The target is an XRE family transcriptional regulator from Opitutaceae, possibly a single domain of it.

Target sequence: MPIKKADLRREKICQEVIRLLQEEREQRALSMSEVAWRAGLSQQMVSYVERGLRMPTLDTLLRMADALEINLRKIIRKAEAAADQISVNETTNDS

Starting nanobody, numbered sequentially like the target: QVQLQESGGGLVQAGGSLRLSCAASGNISDFTKMGWYRQAPGKEREFVAGIGDDNTFFADSVKGRFTISRDNAKNTVYLQMNSLKPEDTAVYYCAAFDREINRHYWGQGTQVTVSS

Backbone model:
Amino acid sequence: MPIKKADLRREKICQEVIRLLQEEREQRALSMSEVAWRAGLSQQMVSYVERGLRMPTLDTLLRMADALEINLRKIIRKAEAAADQISVNETTNDS
Amino acid sequence: QVQLQESGGGLVQAGGSLRLSCAASGNISDFTKMGWYRQAPGKEREFVAGIGDDNTFFADSVKGRFTISRDNAKNTVYLQMNSLKPEDTAVYYCAAFDREINRHYWGQGTQVTVSS
Repeated sequence: MPIKKADLRREKICQEVIRLLQEEREQRALSMSEVAWRAGLSQQMVSYVERGLRMPTLDTLLRMADALEINLRKIIRKAEAAADQISVNETTNDS
Repeated sequence: QVQLQESGGGLVQAGGSLRLSCAASGNISDFTKMGWYRQAPGKEREFVAGIGDDNTFFADSVKGRFTISRDNAKNTVYLQMNSLKPEDTAVYYCAAFDREINRHYWGQGTQVTVSS
């Protein structure tokens, strides 16, 4: 039984969480260096996560959300909604 | 409950150096992070440098020219500013962030003026 759709959905959720966190950082006019300092992460880690070169752990996501003073739960909820919309659109387009 | 006292600002010619100090007192914990911000006339306050457990953080505009260090025995953080440029002219603020209670503390600021 192929599980490619479930794997794709989870990947899209993770990518959307990262995108939303980056958007929040930019809206607050915070540099990656400042977020890293607040979060207790290296600047390289923040950069790699935002560039999609590193999959963050939950701890890394919590640290970034705390540094931005936002609720990670709300970010994840938005990402799930977006990934479900994208998955539906991709299925329609492929058909 | 954290008090920050800055010193070391002044007037300096372009290319010169200054060393800022920030002494912290009060209820300081191992989770209190210290750093520097600055605000130039007519601009928003911006991050300059921060010090973590074993690494340092810098704004791109100051990398390679500024360094940051800490004397834990004195609860004091230092900003060494080298190769100063007129665009570094600003009020420099020491900042502390306590991640446990999500609280920010600010010093009064010290003026740095870099002449051409």

All structures and binding outcomes here are computed, not measured.

## Step 1: Asn55 and His104

Problem: Binder Asn55 (CDR2) grazes target Leu41 and Ser42. Binder His104 (CDR3) packs on target Arg38 and hydrogen-bonds to Glu69. Is the Asn55Tyr, His104Tyr variant predicted to bind more strongly?

Solution: No, it appears weaker, with no reliable pose. Tyrosine may not reproduce histidine's bond, though either edit could be responsible. The start remains the working design.

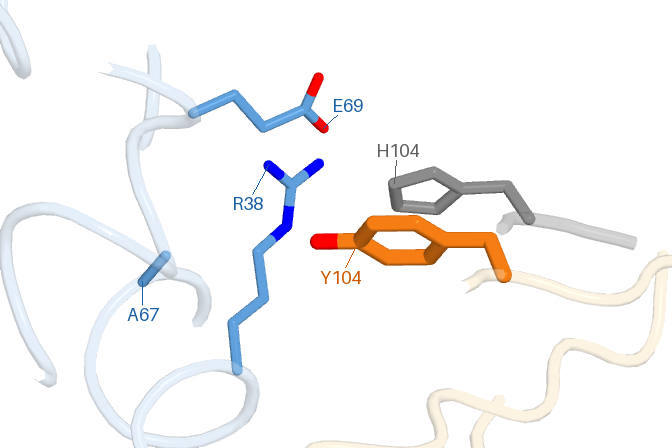
His104Tyr near target Arg38 and Glu69, with old side chains gray, new ones orange and target residues blue. Throughout, dashed lines are the polar contacts of just the one model drawn; the text follows the consensus of the predictions, so the two can differ.

## Step 2: Mostly CDR2

Problem: The backbones of binder Ile51 and Phe58 hydrogen-bond to target Trp37 and Ser33, respectively. Binder Gly52 has no steady contact, and Asn102 brushes target Glu69. With Ile51Phe, Gly52Arg, Phe58Tyr and Asn102Leu, does predicted binding go down?

Solution: Yes, it drops sharply, and no pose is dependable. Added bulk may disturb CDR2's backbone bonds. The edits are discarded.

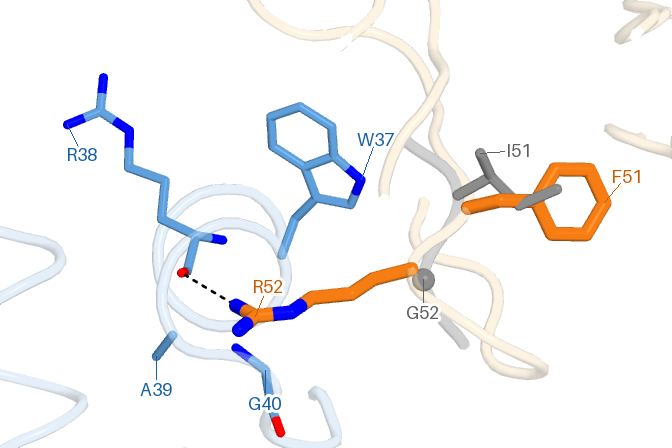
Gly52Arg and Ile51Phe near target Trp37 to Gly40.

## Step 3: Ile51 and Phe58

Problem: Are Ile51Val and Phe58Tyr, at those same backbone-bonding positions, likely to make the binder stickier?

Solution: No, likely about unchanged. Both bonds persist, presumably because main-chain bonds tolerate modest side-chain changes. The working design stays.

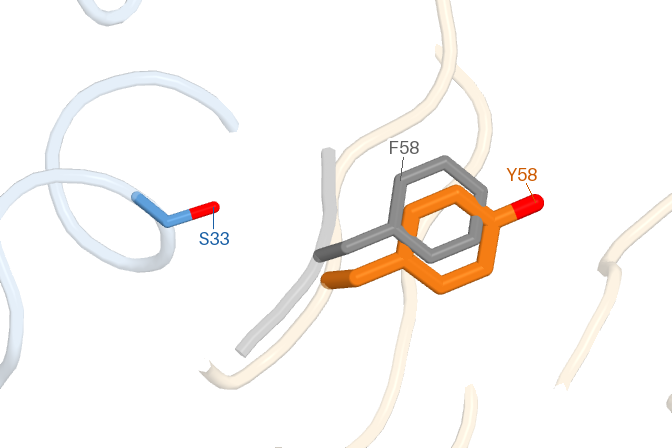
Phe58Tyr beside target Ser33.

## Step 4: Gly50 and Phe97

Problem: Binder Gly50 (CDR2) lightly touches target Trp37, as Phe97 (CDR3) does target Arg38. Is Gly50Arg with Phe97Lys a predicted gain or loss?

Solution: Seemingly a large loss, without a credible pose, so neither stays. Arginine may crowd the target's tryptophan, and target Arg38 may repel lysine.

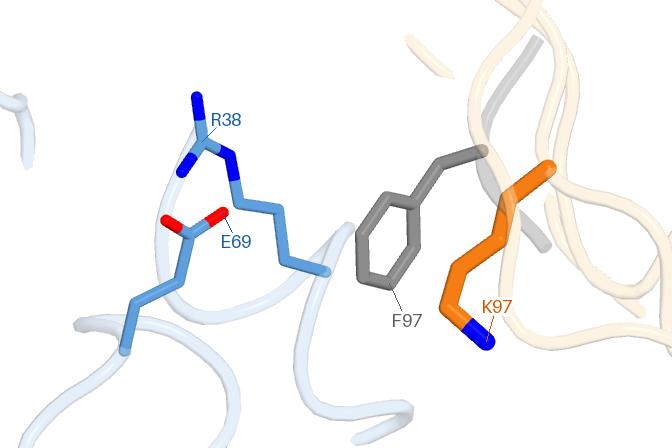
Phe97Lys overlaid on the earlier pose, near target Arg38 and Glu69.

## Step 5: CDR1 and CDR2

Problem: In CDR1, Lys33 packs on target Trp37 and Met34 skims it. Binder Gly52 lacks steady contact, while Phe58's backbone bonds to target Ser33. Is predicted binding better after Lys33Gln, Met34Tyr, Gly52Leu and Phe58Asn, or not?

Solution: Better, yes, and this becomes the working design. Gln33 keeps the packing and hydrogen-bonds to target Trp37's backbone, while Tyr34 bonds to that residue through its own backbone. Leu52 covers target Gly40, whose lack of a side chain allows close approach. Asn58 retains the bond to target Ser33. The added contacts plausibly share the credit.

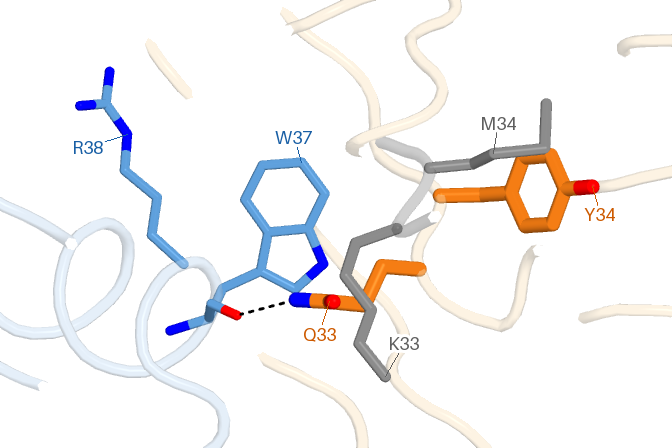
Lys33Gln and Met34Tyr beside target Trp37 and Arg38.

## Step 6: Gln33 and Phe57

Problem: Binder Gln33 bonds to and packs on target Trp37, and Phe57 (CDR2) rests on target Ala36 and Trp37. Is the Gln33Asp, Phe57Tyr variant predicted to bind more strongly?

Solution: No, it appears far weaker, has no trustworthy pose, and is dropped. Aspartate is shorter and lacks glutamine's hydrogen-bond donor, a possible cause.

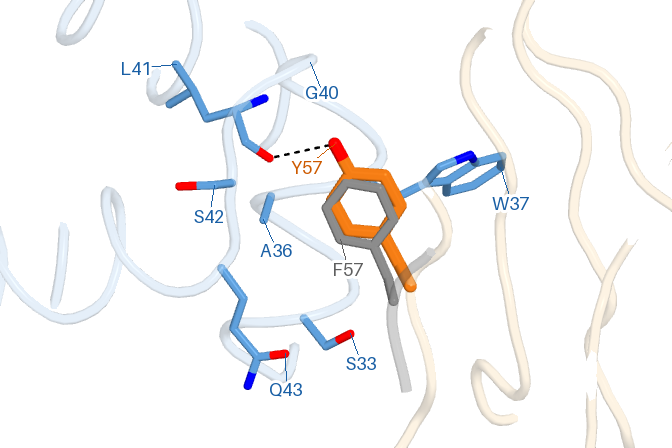
Phe57Tyr near target Ala36, Trp37 and Leu41.

## Step 7: CDR2 and CDR3

Problem: Binder Gly50 grazes target Trp37, and Leu52 covers target Gly40. Binder Arg99 packs on target Ala39 near the like-charged Arg63, while His104 now only brushes target Trp37 and Arg38. With Gly50Asn, Leu52Ile, Arg99Gln and His104Leu, does predicted binding go down?

Solution: Yes, steeply, leaving the pose uncertain. Any relief of charge repulsion seems outweighed, perhaps by crowding at binder position 50. None is kept.

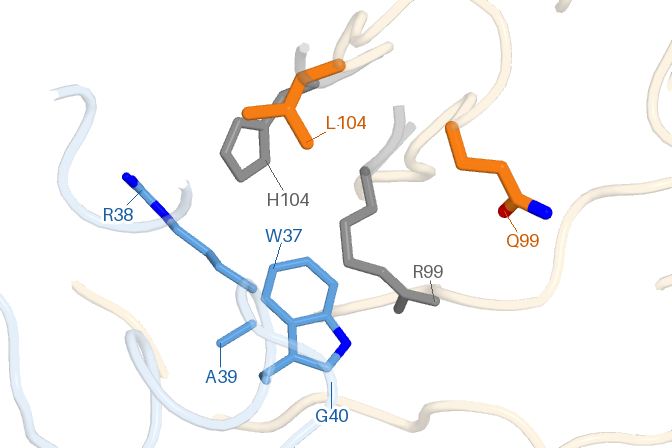
Arg99Gln and His104Leu overlaid on the earlier pose, near target Trp37 to Gly40.

## Step 8: Gln33 and Phe97

Problem: Binder Gln33 bonds to target Trp37, and Phe97 now packs on target Trp37 and Arg38. Are Gln33Phe and Phe97Met likely to make the binder stickier?

Solution: No, likely much less sticky, with no convincing pose. Phenylalanine cannot make glutamine's side-chain bond, which may contribute. Both are rejected.

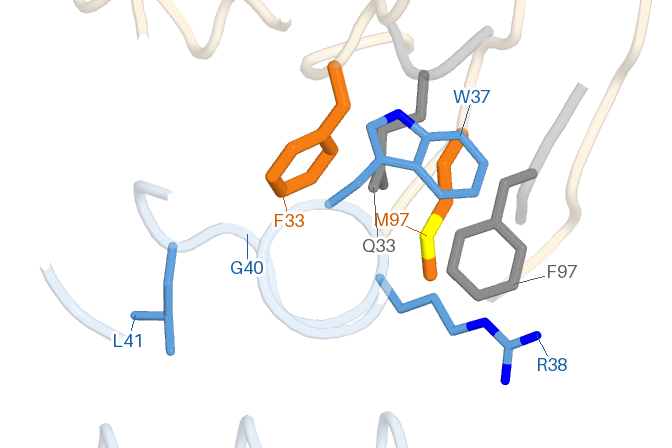
Phe97Met and Gln33Phe near target Trp37 and Arg38.

## Step 9: Gly35 and Arg99

Problem: Binder Gly35 (CDR1) just reaches target Trp37, and Arg99 lies against target Ala39. Is Gly35Asp with Arg99Thr a predicted gain or loss?

Solution: Seemingly a heavy loss, with no settled pose. Aspartate may force a charge against the target's tryptophan, and threonine may lose arginine's packing. The working design stands.

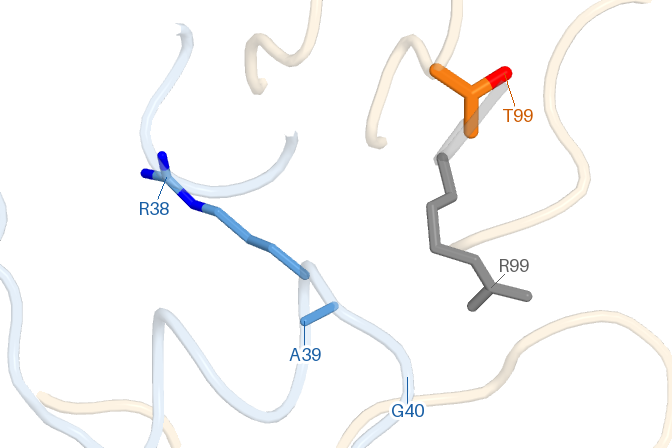
Arg99Thr near target Arg38, Ala39 and Gly40.

## Step 10: Phe57 and Phe97

Problem: Binder Phe57 packs on target Ala36 and Trp37, and Phe97 on target Trp37 and Arg38. Is predicted binding better after Phe57Tyr and Phe97Leu, or not?

Solution: Better, yes, and both are adopted. Each keeps its packing, Tyr57 adds a hydrogen bond to target Leu41's backbone, and binder His104 again packs on target Arg38. The new hydroxyl plausibly helps, which points to Gln33Asp as the trouble in step 6.

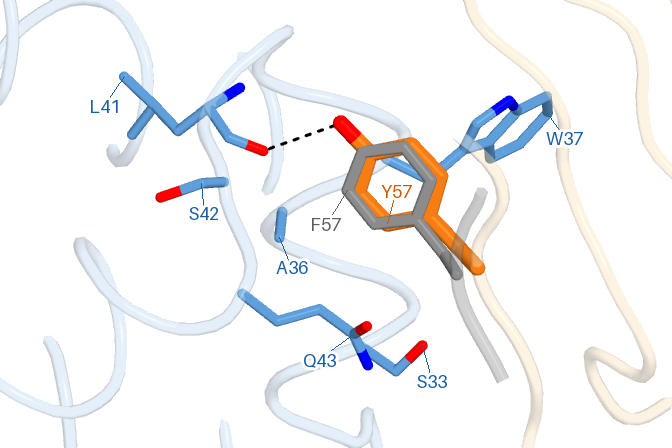
Phe57Tyr beside target Ala36, Trp37 and Leu41.

## Step 11: Ile28 and Gln33

Problem: Binder Ile28 (CDR1) has no steady contact, while Gln33 bonds to target Trp37's backbone. Is the Ile28Leu, Gln33Thr variant predicted to bind more strongly?

Solution: No, it appears weaker and is set aside. Leu28 also lacks steady contact. Thr33 still packs on target Trp37 but loses the bond, probably because it is too short.

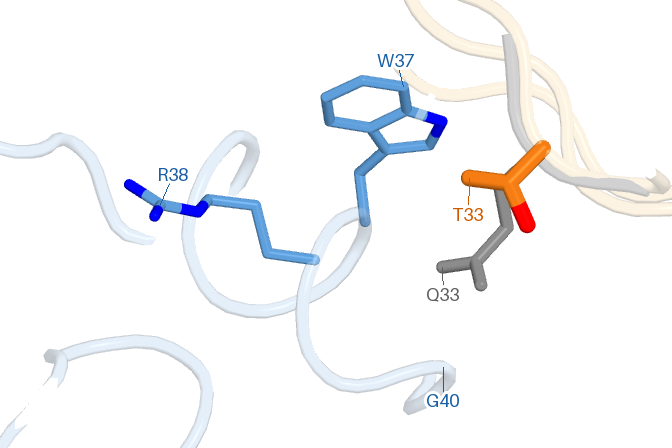
Gln33Thr near target Trp37, Arg38 and Gly40.

## Step 12: Leu52 and Tyr57

Problem: Binder Leu52 covers target Gly40, while Tyr57 packs on target Ala36 and Trp37 and bonds to Leu41. With Leu52Arg and Tyr57Ile, does predicted binding go down?

Solution: Yes, greatly, and the pose is unreliable. Isoleucine offers neither ring nor hydroxyl, and arginine may suit leucine's nonpolar role poorly. Neither is retained.

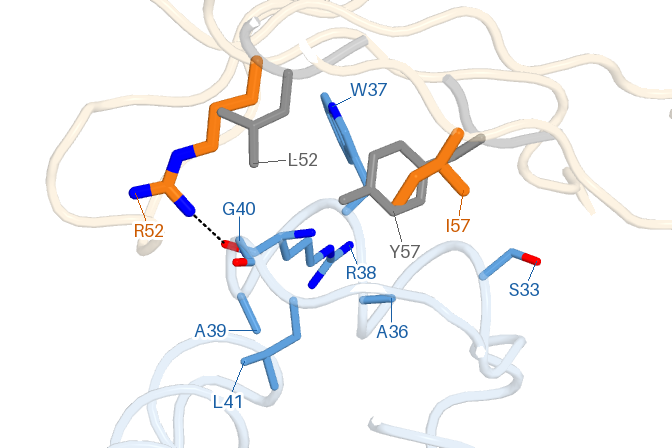
Tyr57Ile and Leu52Arg near target Ala36, Trp37, Gly40 and Leu41.

## Step 13: CDR1 and Tyr57

Problem: Binder Gln33 and Tyr34 bond to target Trp37, Gly35 skims it, and Tyr57 bonds to target Leu41. Are Gln33Met, Tyr34Phe, Gly35Arg and Tyr57Phe likely to make the binder stickier?

Solution: No, likely far less sticky, with no firm pose. Removing two side-chain hydrogen bonds while replacing glycine with arginine could explain it. The working design holds.

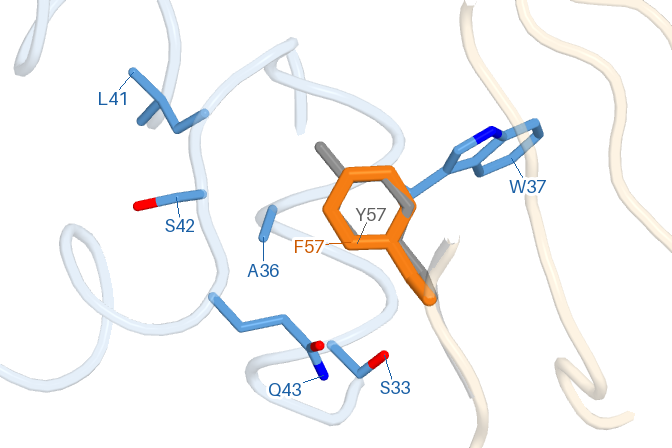
Tyr57Phe overlaid on the earlier pose, near target Ala36, Trp37 and Leu41.

## Step 14: Tyr34 and Leu97

Problem: Binder Tyr34's backbone bonds to target Trp37, and Leu97 packs on target Trp37 and Arg38. Is Tyr34Asp with Leu97Tyr a predicted gain or loss?

Solution: Seemingly a loss, so both are dropped. Asp34 keeps the backbone bond and Gln33 gains one to target Arg38's backbone, but Tyr97 makes no steady contact. Binder His104 leaves target Arg38, Asn102 loses a bond to target Asp66, and Arg99 parts from target Arg63. CDR3 seems to pull away.

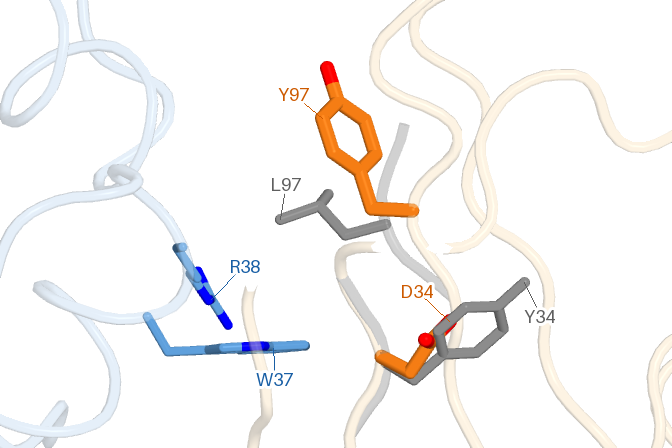
Leu97Tyr and Tyr34Asp near target Trp37 and Arg38.

## Step 15: Two glycines and CDR3

Problem: Binder Gly35 and Gly50 graze target Trp37, Leu97 packs on it, and Arg99 meets target Ala39. Is predicted binding better after Gly35Gln, Gly50Leu, Leu97Gly and Arg99Trp, or not?

Solution: Not better but much worse, with no dependable pose. The edits probably crowd the target's tryptophan while stripping away leucine's packing. None carries forward.

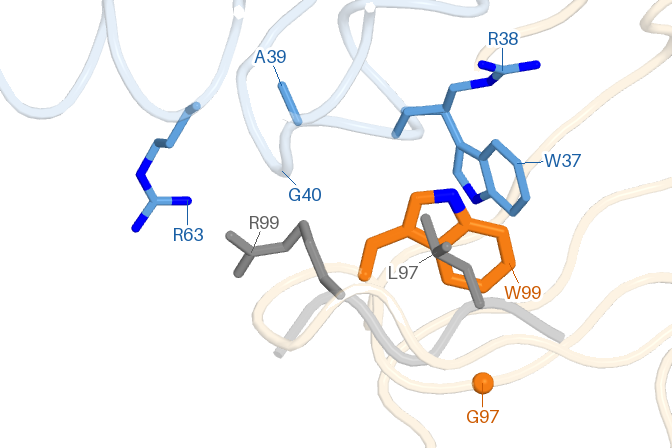
Arg99Trp and Leu97Gly overlaid on the earlier pose, near target Trp37, Arg38, Ala39 and Arg63.

## Step 16: Ile28 and His104

Problem: Binder Ile28 lacks steady contact, and His104 packs on target Arg38. Is the Ile28Leu, His104Ile variant predicted to bind more strongly?

Solution: Yes, it appears stronger and becomes the working design. Leu28 has no steady contact, and Ile104 only brushes target Trp37 and Arg38, so contacts do not explain the gain. Ile28Leu's presence here suggests Gln33Thr caused the loss in step 11.

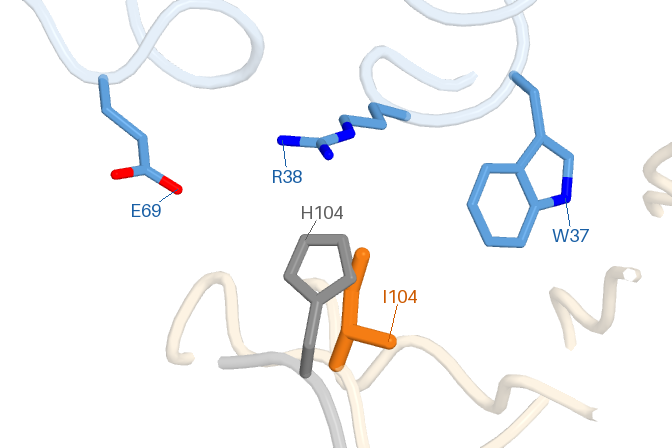
His104Ile near target Trp37, Arg38 and Glu69.

## Step 17: Two glycines, Leu52 and Asn102

Problem: Binder Gly35 and Gly50 skim target Trp37, Leu52 covers target Gly40, and Asn102 packs on target Asp66 and bonds to its backbone. With Gly35Ser, Gly50Ile, Leu52Ile and Asn102Phe, does predicted binding go down?

Solution: Yes, sharply, without a credible pose. Crowding and the loss of asparagine's bond may both contribute. All are discarded.

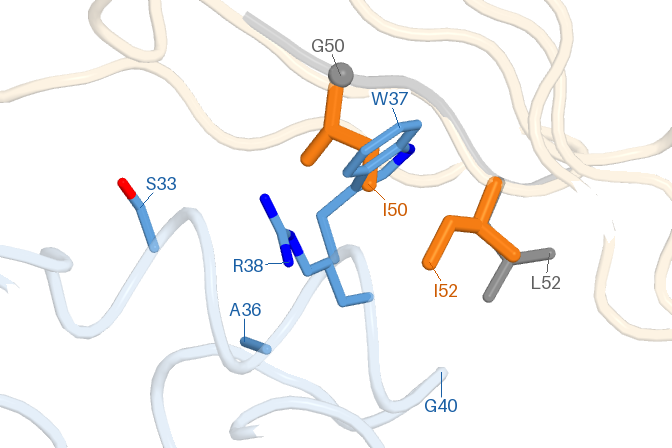
Leu52Ile and Gly50Ile overlaid on the earlier pose, near target Trp37 and Gly40.

## Step 18: All three CDRs

Problem: Binder Gly35 and Ile104 lightly touch target Trp37, Leu52 covers target Gly40, and Asn58's backbone bonds to target Ser33. Are Gly35Leu, Leu52Asn, Asn58Arg and Ile104Glu likely to make the binder stickier?

Solution: No, likely much less sticky, with the pose in doubt. Leu35 may intrude on the target's tryptophan, and Asn52 offers less nonpolar surface. The working design stays.

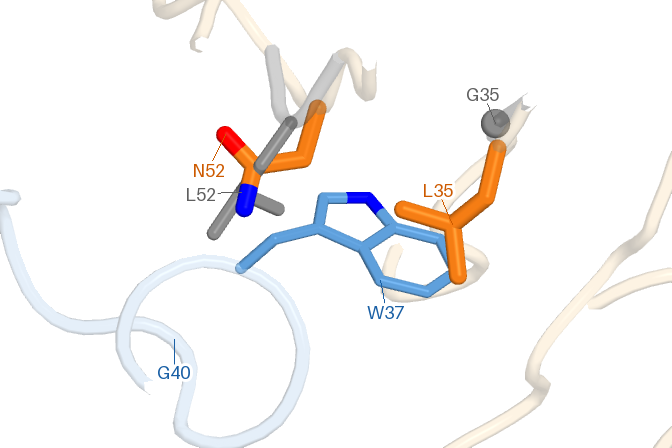
Leu52Asn and Gly35Leu overlaid on the earlier pose, near target Trp37 and Gly40.

## Step 19: Around target Trp37

Problem: Binder Gly35 and Gly50 graze target Trp37, while Tyr57 and Leu97 pack on it. Is the Gly35Ser, Gly50Asn, Tyr57Leu, Leu97Pro variant a predicted gain or loss?

Solution: Seemingly a large loss, with no reliable pose, so it is rejected. The tryptophan's pocket may narrow, leucine lacks tyrosine's hydroxyl, and proline may distort CDR3.

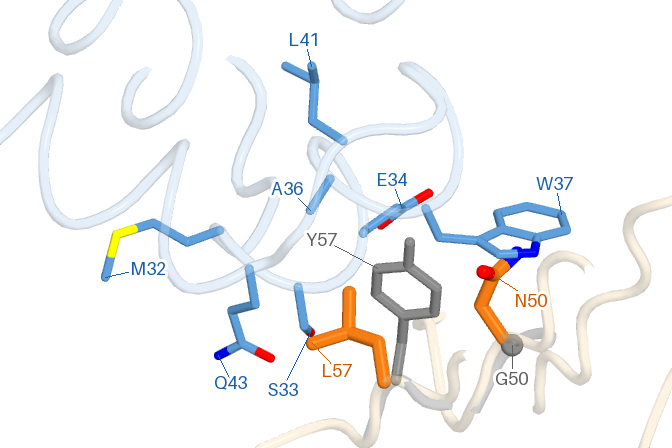
Tyr57Leu and Gly50Asn overlaid on the earlier pose, near target Ala36, Trp37 and Leu41.

## What the predictions favor

The best design comes from step 16 and carries Ile28Leu, Lys33Gln, Met34Tyr, Gly52Leu, Phe57Tyr, Phe58Asn, Phe97Leu and His104Ile. It is predicted to bind far better than the start, with a moderately confident interface.

Final sequence: QVQLQESGGGLVQAGGSLRLSCAASGNLSDFTQYGWYRQAPGKEREFVAGILDDNTYNADSVKGRFTISRDNAKNTVYLQMNSLKPEDTAVYYCAALDREINRIYWGQGTQVTVSS

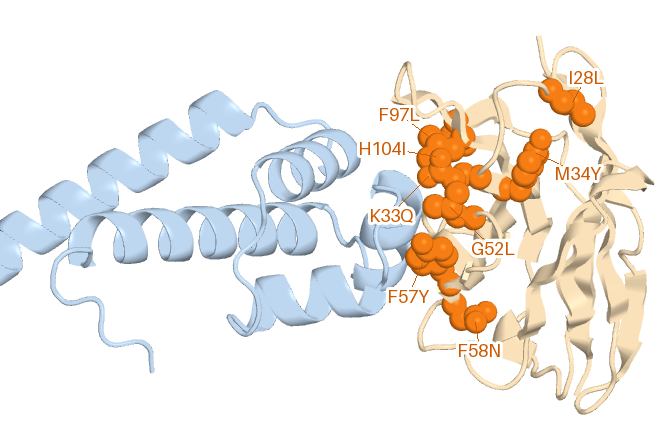
The final complex, target pale blue and binder pale orange, with changed side chains as orange spheres.

The predictions favor enclosing the target's helical Trp37. The binder's framework aromatics Tyr37 and Phe47 pack on it and on target Glu34, to which Tyr37 also hydrogen-bonds. Binder Leu97 adds nonpolar packing, and Gln33 supplies an amide that reaches the tryptophan's backbone. Binder positions 34, 51 and 58 bond through their main chains and tolerate some side-chain variation.

Around this core, the models favor binder Leu52 over target Gly40, Tyr57 with a ring for packing and a hydroxyl for target Leu41, and polar Asn102 at target Asp66. Binder Arg99 bonds to target Ala39's backbone despite the nearby Arg63, and no variant replacing it improves.

The predictions argue against losing the bonds from binder Gln33 or Tyr57, placing lysine or tyrosine at binder position 97, or enlarging binder Gly35 or Gly50. Every variant replacing either glycine fares far worse, always alongside other edits, which suggests that target Trp37 needs the room they leave.